Engineer: The starting design is a 119-residue nanobody against a bacterial Trm112 family protein.

Target: MDRKLLDLLCSPDTRQPLSLLDSAGLEALNRAIAAGTVRKADGSTLAQPLREALVSRDRKQVFRVEDGIPVLLAEEAIDSSQVADFPAR

Starting binder: QVQLVESGGGLVQAGGTLKLSCAASGSIDSFDVMAWYRQAPGKQRELVASIILDISINYADSVKGRFTISKDNAENTLYLRMNSLKPEDTAVYYCKAGNLYALQGYYYWGQGTQVTVSS

Modelled complex:
């Protein structure tokens, strides 16, 4: 993702700065997605592994990136508490 | 309500050049995201190039150095200049526009324009 773009991104509801989810966090999230235990804020279940994601500064929210395009809707937010052993920074 | 209409496709020999246009019925300035996608027969639709917030331009690895995305706000048109075309570039090319902080299903798509590259 372009650094200039990344520097402008914030959570749609909390306004926290967003950064790229690190590889450890992405792997943990993808394991939970494969297990079928991850839901978006709208209640729907994620079924596809992610190649790239954004995480809030407090690491409570994750947002998908599709084709390098961030999906920044509050109802698309992923609560990281659903991910067992989600890595701390 | 926005309509996107692609044009400029056609048949071209390998090594050739085409310039695709996507005319918008609304103001192109109102979109945070504009992109070109393509779908080859039997394949999934894939990103070719994107412009995000007029500051981030991205290309698929397969087209880097050959394709150039641009937009002209005065003409309300998004462009894709395609140089050094290859048979594997054969696909229907689609224009996409929308905003980063929009509801699901918020993106507009054009009808597509066929590009065929003969060997």
């Amino acid at each position: 993702m372009d650094r200039k773009l990344l520097d402008l991104l914030c959570s749609p509801d909390t306004r926290q700065p967003l950064s790229l989810l690190d590889s450890a966090g992405l792997e943990a999230l993808n394991r939970a997605i494969a297990a079928g235990t991850v839901r978006k804020a709208d209640g729907s279940t994620l079924a596809q592994p992610l190649r790239e994601a954004l995480v809030s500064r407090d690491r409570k929210q994750v947002f998908r990136v599709e084709d390098g395009i961030p999906v920044l809707l509050a109802e698309e937010a992923i609560d990281s508490s659903q991910v067992a052993d989600f890595p701390a920074r | 309500q926005v309509q996107l209409v692609e044009s400029g496709g056609g048949l071209v020999q390998a090594g050739g050049t085409l310039k695709l246009s996507c005319a918008a019925s609304g103001s192109i300035d109102s979109f945070d995201v504009m992109a070109w996608y393509r779908q080859a027969p039997g394949k999934q639709r894939e990103l070719v190039a994107s412009i995000i917030l007029d500051i981030s331009i991205n290309y698929a690895d397969s087209v880097k150095g050959r394709f150039t995305i641009s937009k002209d706000n005065a003409e309300n048109t998004l462009y894709l200049r395609m140089n050094s075309l290859k048979p594997e570039d054969t696909a229907v090319y689609y224009c996409k526009a929308g905003n980063l902080y929009a509801l699901q299903g918020y993106y507009y798509w054009g009808q597509g324009t066929q590009v065929t590259v003969s060997s």

How does it sit?

Analyst: The structures are computed, and every effect on binding is a judgement from a predicted interface, with nothing measured. Numbering is sequential along each chain, without an antibody scheme.

The binder's CDR2 lies along the target's N-terminus: Ile52 and Leu53 touch target Leu5, Ile55 touches Lys4, and Ser56 touches Asp2 and Leu5. Binder Ile52 and CDR1 Val33 meet target Ile69, while framework Tyr37 and Leu47 meet target Asp67, Tyr37 with a hydrogen bond. In CDR3, Leu100 rests on target Pro70, and Tyr101 hydrogen-bonds to the target's Cys10 backbone and lies against Pro12 and Leu72.

Engineer: Take binder swaps p.Leu100Gly and p.Tyr106Asn in CDR3. Leu100 rests on target Pro70, while Tyr106 has no steady partner. Is the mutant predicted to be stickier?

Analyst: No, far less sticky, with no reliable pose. Glycine removes a hydrophobic side chain and loosens the loop, a plausible cause, though the swap at 106 may contribute.

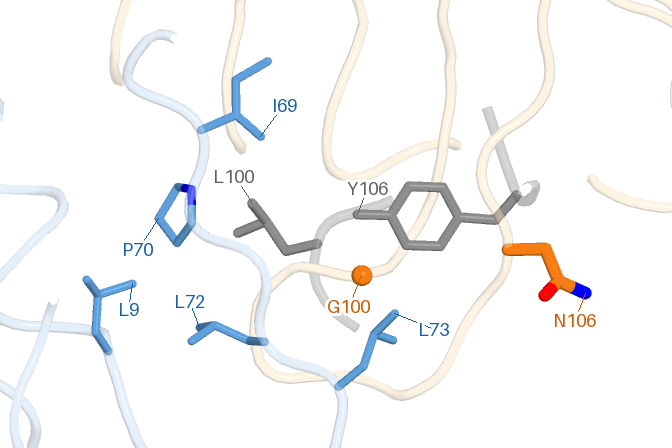
The p.Leu100Gly and p.Tyr106Asn swaps (old side chains gray, new orange) with target Leu9, Ile69, Pro70, Leu72 and Leu73 (blue). Here and below, any dashes link polar atoms that lie close in one sampled model; the text counts only contacts that most of the models share.

Engineer: Neither CDR1 Met34 nor CDR2 Asn58 steadily touches the target. Is predicted binding preserved with p.Met34Leu and p.Asn58Arg?

Analyst: Preserved and improved, so this becomes the incumbent, the design to beat. Arg58 forms a salt bridge with target Glu52 and lies against Gly68, and binder Ile55 gains target Leu8. A long, positive side chain plausibly suits that acidic spot, but Leu34, though it makes no steady contact, could also help.

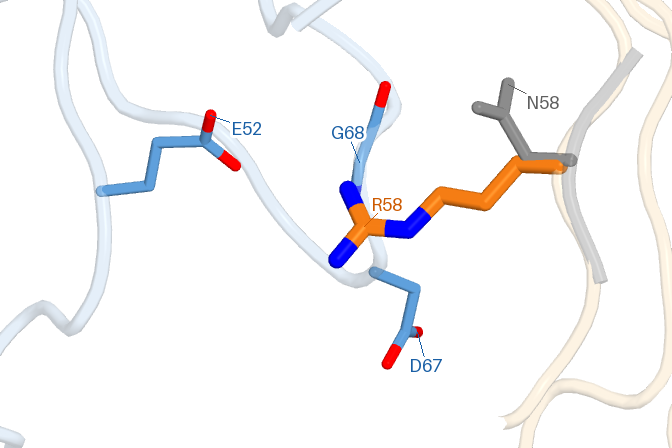
The p.Asn58Arg swap with target Glu52, Asp67 and Gly68.

Engineer: Categorise p.Arg58Tyr with p.Leu103Arg. Arg58 holds that salt bridge, and CDR3 Leu103 grazes target Leu73 and Glu75.

Analyst: Predicted to be affinity-reducing. Arg103 pairs with target Glu75 and leans on Leu73, but Tyr58 finds no steady partner and binder Tyr37 loses its hydrogen bond to target Asp67. The new charge pair apparently fails to offset those losses.

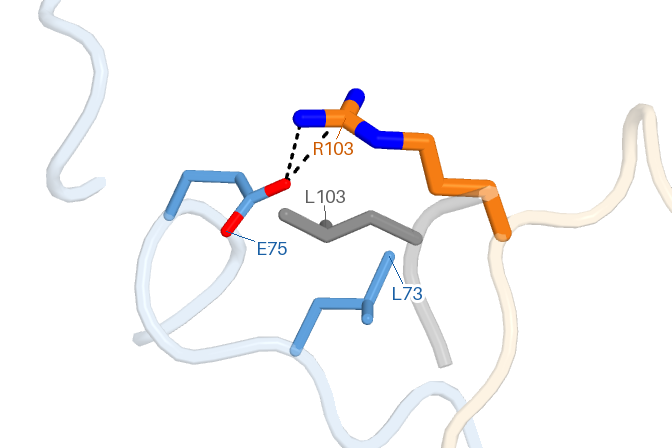
The p.Leu103Arg swap with target Leu73 and Glu75.

Engineer: Ile52 sits against target Leu5 and Ile69, and CDR3 Ala102 brushes Leu73. Do p.Ile52Tyr and p.Ala102His make the modelled binder stickier?

Analyst: No, much less sticky, and its placement is uncertain. A tyrosine ring may be too bulky between those aliphatic residues, although the histidine could also be responsible.

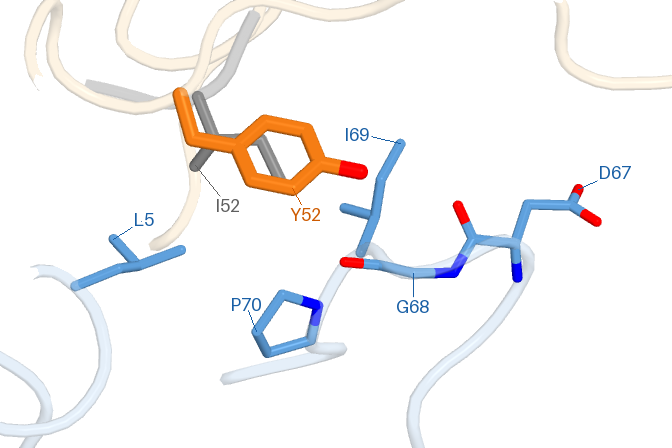
The p.Ile52Tyr swap with target Leu5, Asp67, Gly68, Ile69 and Pro70.

Engineer: Does computed binding survive p.Ile52Phe with p.Lys96Trp? Ile52 has those same partners, and CDR3 Lys96 only grazes target Ile69.

Analyst: No, it drops sharply, again without a dependable pose. Both aromatics at 52 accompany large losses, suggesting that bulk matters more than the hydroxyl, but Trp96 adds bulk of its own.

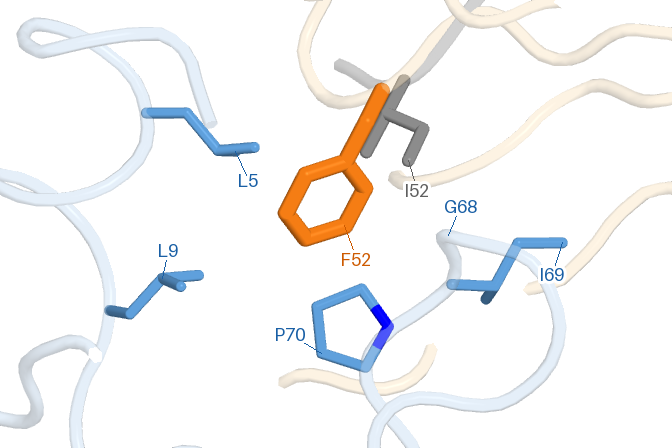
The p.Ile52Phe swap with target Leu5, Leu9, Gly68, Ile69 and Pro70.

Engineer: Where do p.Ile55Ala and p.Arg58Thr fall? Ile55 lies on target Lys4 and Leu8, and Arg58 on Glu52 and Gly68.

Analyst: Strongly affinity-reducing, by prediction. Ala55 only skims the target's N-terminal helix, Thr58 merely brushes Asp2, and binder Tyr37 loses its hydrogen bond. Binder Ser56 gains one to target Asp2, and Leu53 and Leu100 find extra packing, but this seemingly cannot make up for shortening both side chains.

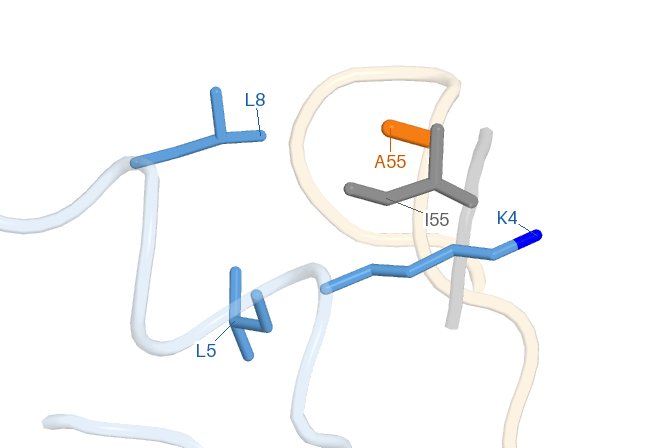
The p.Ile55Ala swap with target Lys4, Leu5 and Leu8.

Engineer: Now p.Ile55Trp and p.Ser56Leu. Ile55 covers target Lys4 and Leu8, and Ser56 touches Asp2 and Leu5. Stickier in the prediction?

Analyst: No, far less sticky. Trp55 meets target Lys4 and Leu5 but misses Leu8, Leu56 keeps serine's partners, and binder Leu53 comes off target Leu5. The extra bulk may unseat CDR2, and leucine offers the aspartate no polar group.

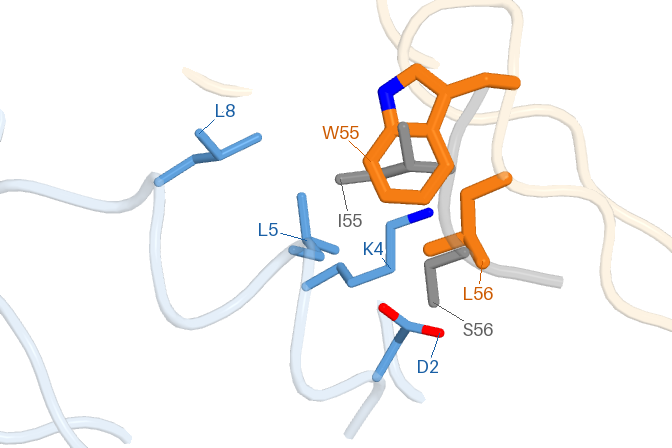
The p.Ile55Trp and p.Ser56Leu swaps with target Asp2, Lys4, Leu5 and Leu8.

Engineer: Leu100 rests on target Pro70, while Tyr101 bonds to the Cys10 backbone and touches Pro12 and Leu72. Is modelled binding preserved with p.Leu100Val and p.Tyr101Leu?

Analyst: No, it's greatly reduced. Val100 keeps target Pro70, but Leu101 trades all of tyrosine's partners for Leu9. Binder Tyr107 gains a hydrogen bond to the target's Pro70 backbone, while CDR2 loses some helix contact. Tyrosine's combination of a flat ring and a hydroxyl is probably hard to replace here.

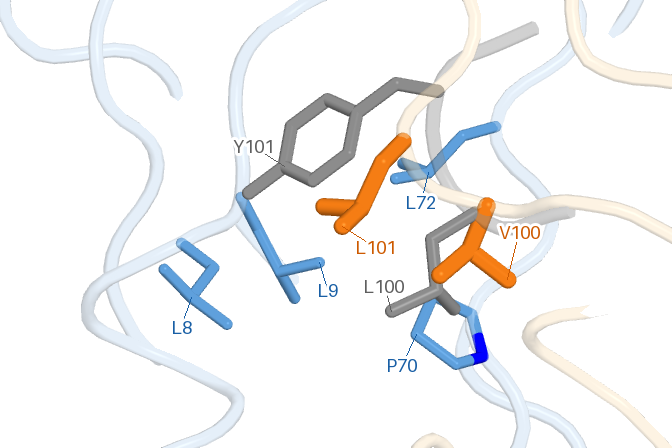
The p.Tyr101Leu and p.Leu100Val swaps, old binder overlaid on the new pose, with target Leu8, Leu9, Pro70 and Leu72.

Engineer: Classify p.Ser56Arg with p.Arg58Tyr. Ser56 adjoins target Asp2 and Leu5, and Arg58 pairs with Glu52.

Analyst: Heavily affinity-reducing in the prediction, with no trustworthy pose. Arginine might seem a match for target Asp2, but it may be too long for that spot, and position 58 loses its charge at the same time.

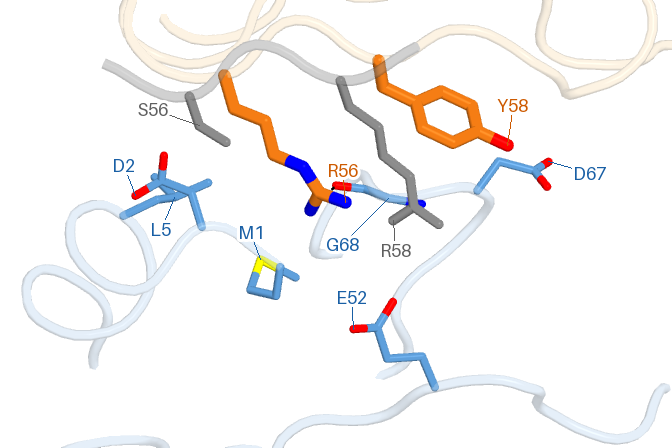
The p.Ser56Arg and p.Arg58Tyr swaps with target Met1, Asp2, Leu5, Glu52, Asp67 and Gly68.

Engineer: Are p.Ile55Pro and p.Tyr106Val expected to add stickiness? Ile55 contacts target Lys4 and Leu8, and Tyr106 nothing steadily.

Analyst: No, the mutant is much less sticky. Neither new residue holds a contact. Binder Tyr37 shifts its hydrogen bond to the target's Asp67 backbone, Leu47 leaves that aspartate, and Ser56 trades packing for a hydrogen bond with target Asp2. Proline may both uncover the helix and distort CDR2.

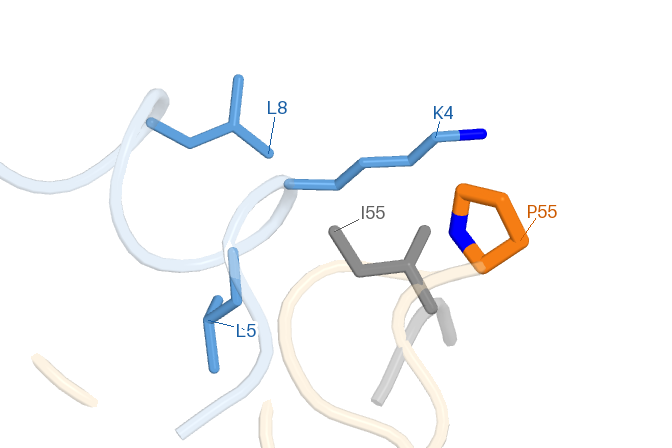
The p.Ile55Pro swap with target Lys4, Leu5 and Leu8.

Engineer: Does predicted binding hold with p.Ser56Arg and p.Tyr106Trp? Ser56 touches target Asp2 and Leu5, and Tyr106 has no regular partner.

Analyst: No, it falls steeply. Arg56 keeps both neighbours without forming a salt bridge, and Trp106 just grazes target Pro70. The contacts don't explain so large a drop, though both mutants with Arg56 fare badly.

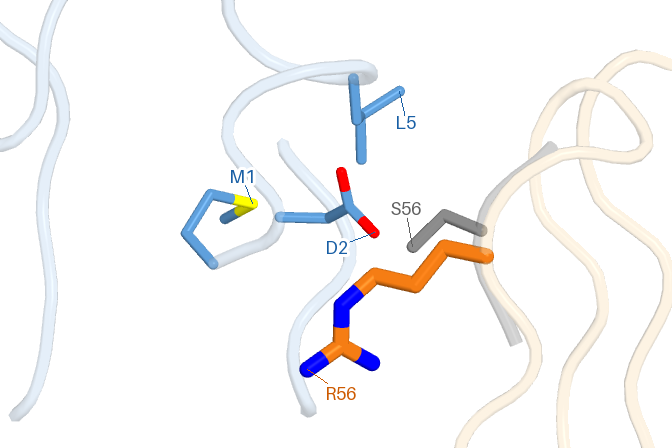
The p.Ser56Arg swap with target Met1, Asp2 and Leu5.

Engineer: Which category fits p.Val33Leu with p.Tyr107Asn? Val33 meets target Ile69, and CDR3 Tyr107 has no steady contact.

Analyst: Affinity-reducing, as modelled. Leu33 still meets target Ile69, and Asn107 stays clear. Binder Leu47 and Leu53 gain packing, but Tyr37 leaves target Asp67 and Leu100 leaves Pro70. The longer leucine may nudge the binder out of register, or CDR3 may miss Tyr107's support.

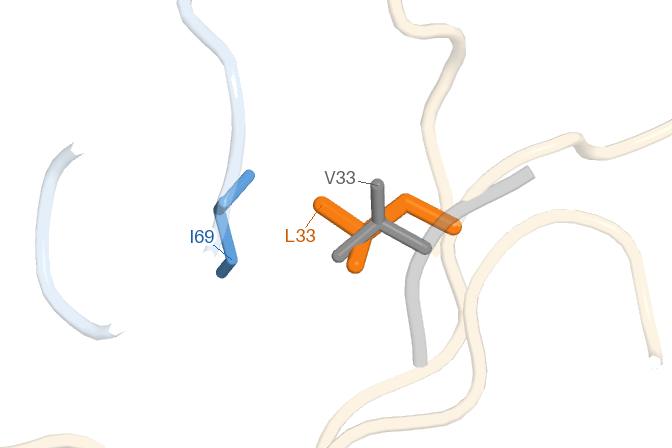
The p.Val33Leu swap with target Ile69.

Engineer: Consider p.Arg58Asn and p.Ala102Gly. Arg58 engages target Glu52 and Gly68, and Ala102 brushes Leu73. Is the computed complex stickier?

Analyst: No, about equally sticky, so the incumbent stays. Asn58, the starting residue, has no steady contact, and Gly102 still brushes target Leu73. The salt bridge therefore looks dispensable here: Gly102 may compensate, or Leu34 may account for some of the earlier gain.

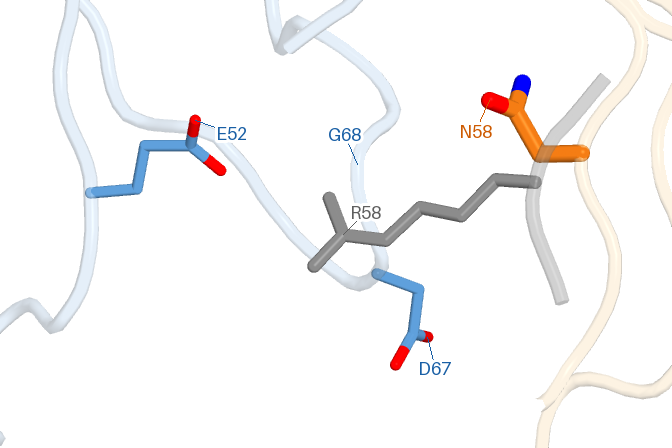
The p.Arg58Asn swap with target Glu52, Asp67 and Gly68.

Engineer: Is expected binding maintained with p.Ile52Val and p.Leu100Val? Ile52 spans target Leu5 and Ile69, and Leu100 sits on Pro70.

Analyst: No, it's reduced. Val52 keeps target Leu5 but loses Ile69, and Val100 gives up Pro70 for a backbone-to-backbone hydrogen bond with Leu72. The shorter side chains probably fill this hydrophobic surface less well.

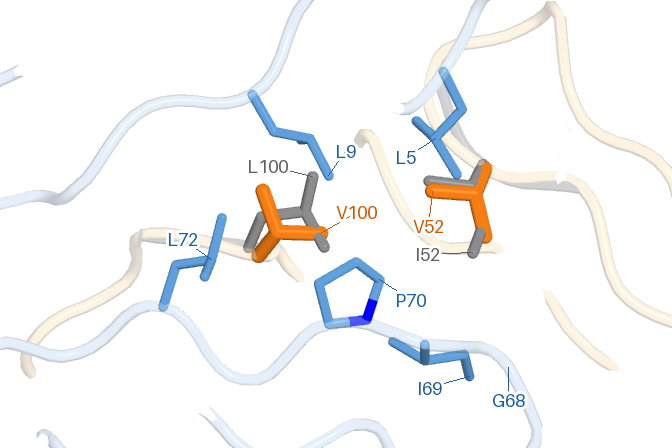
The p.Leu100Val and p.Ile52Val swaps with target Leu5, Leu9, Gly68, Ile69, Pro70 and Leu72.

Engineer: Categorise p.Ala102Ile with p.Leu103Ser. Both old residues graze target Leu73, and Leu103 also grazes Glu75.

Analyst: Predicted to be affinity-enhancing, and both swaps enter the incumbent. Each new residue only brushes target Leu73, while binder Leu53 gains target Leu8. The contacts explain little. Perhaps CDR3 settles better with its hydrophobic bulk moved over by one position.

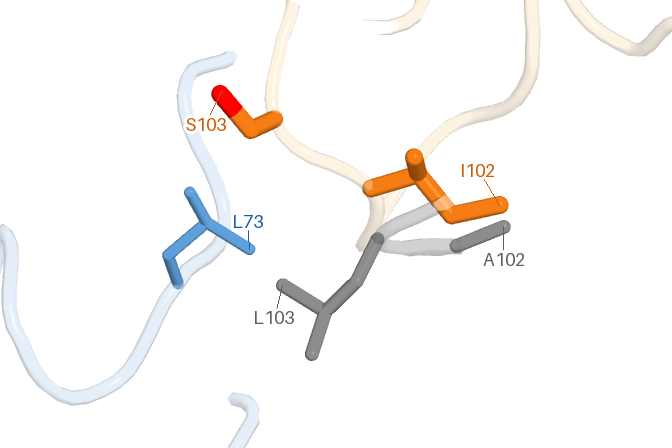
The p.Leu103Ser and p.Ala102Ile swaps, old binder overlaid on the new pose, with target Leu73.

Engineer: Do p.Ser56Asn and p.Gly105Ala raise predicted stickiness? Ser56 lies against target Asp2 and Leu5, and CDR3 Gly105 has no steady partner.

Analyst: Yes, it's stickier, and both are carried forward. Asn56 keeps those neighbours and hydrogen-bonds to the target's Asp2 backbone. Binder Ile55 gains target Asp2 and Leu5, though Leu53 releases Leu8. A compact amide seems to fit where leucine and arginine may not. Ala105 makes no steady contact but could stiffen CDR3.

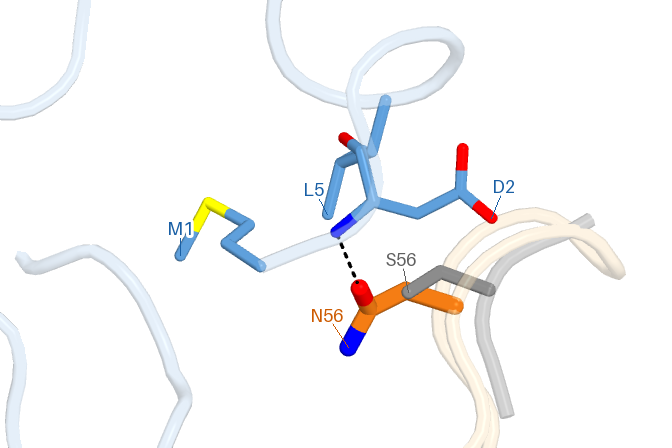
The p.Ser56Asn swap with target Met1, Asp2 and Leu5.

Engineer: Leu53 touches target Leu5, and Ser103 skims Leu73. Is modelled binding retained with p.Leu53Phe and p.Ser103Thr?

Analyst: No, it's greatly reduced, even though Phe53 reaches both target Leu5 and Leu8, and Thr103 still skims Leu73. The contacts don't account for the loss, although a rigid ring might crowd the helix.

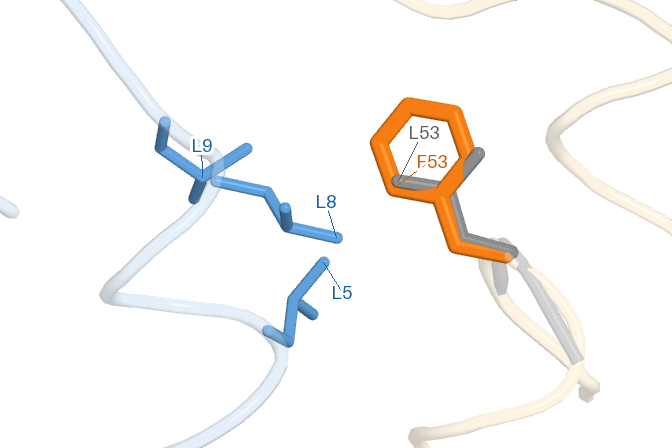
The p.Leu53Phe swap with target Leu5, Leu8 and Leu9.

Engineer: How would you class p.Arg58Gln with p.Leu100Ile? Arg58 meets target Glu52 and Gly68, and Leu100 meets Pro70.

Analyst: Affinity-reducing, by prediction. Gln58 only grazes target Asp67 and Gly68, Ile100 moves from Pro70 to Leu9, and binder Ile55 loses target Asp2. Since an earlier mutant tolerates losing the salt bridge, isoleucine's different branching may matter, but the swaps can't be separated.

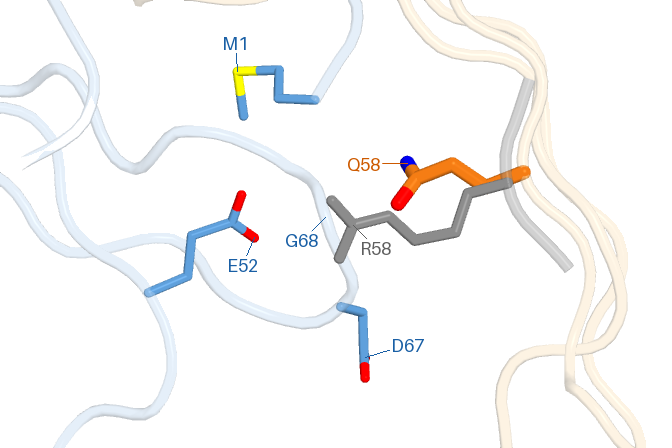
The p.Arg58Gln swap with target Met1, Glu52, Asp67 and Gly68.

Engineer: Which design comes out best overall?

Analyst: The incumbent carrying p.Met34Leu, p.Ser56Asn, p.Asn58Arg, p.Ala102Ile, p.Leu103Ser and p.Gly105Ala. It is predicted to bind far better than the start, with a confidently modelled interface.

Final binder: QVQLVESGGGLVQAGGTLKLSCAASGSIDSFDVLAWYRQAPGKQRELVASIILDINIRYADSVKGRFTISKDNAENTLYLRMNSLKPEDTAVYYCKAGNLYISQAYYYWGQGTQVTVSS

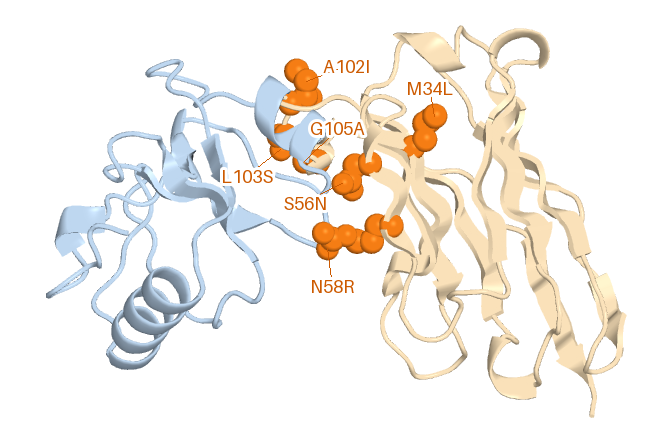
The whole final complex, target pale blue and binder pale orange, with side chains that differ from the start as orange spheres.

Engineer: So what does this target want from a binder?

Analyst: The predictions favor medium-sized aliphatic side chains on its hydrophobic surface: binder Ile52, Leu53 and Ile55 around target Leu5, Val33 with Ile52 on target Ile69, and Leu100 on target Pro70. Binder Tyr101 supplies a ring against target Pro12 and Leu72, plus a hydrogen bond to the Cys10 backbone.

Around that core they favor well-placed polar groups: binder Tyr37 at target Asp67, a compact asparagine at 56 by the target's Asp2 backbone, and Arg58 facing target Glu52, although that salt bridge appears optional. Leu34, Ile102, Ser103 and Ala105 accompany gains with little direct contact.

They argue against aromatics at binder positions 52, 53 and 55, alanine or proline at 55, leucine or arginine at 56, and replacing Leu100 or Tyr101. Because the swaps come in pairs, these preferences are inferences, firmest where several mutants agree.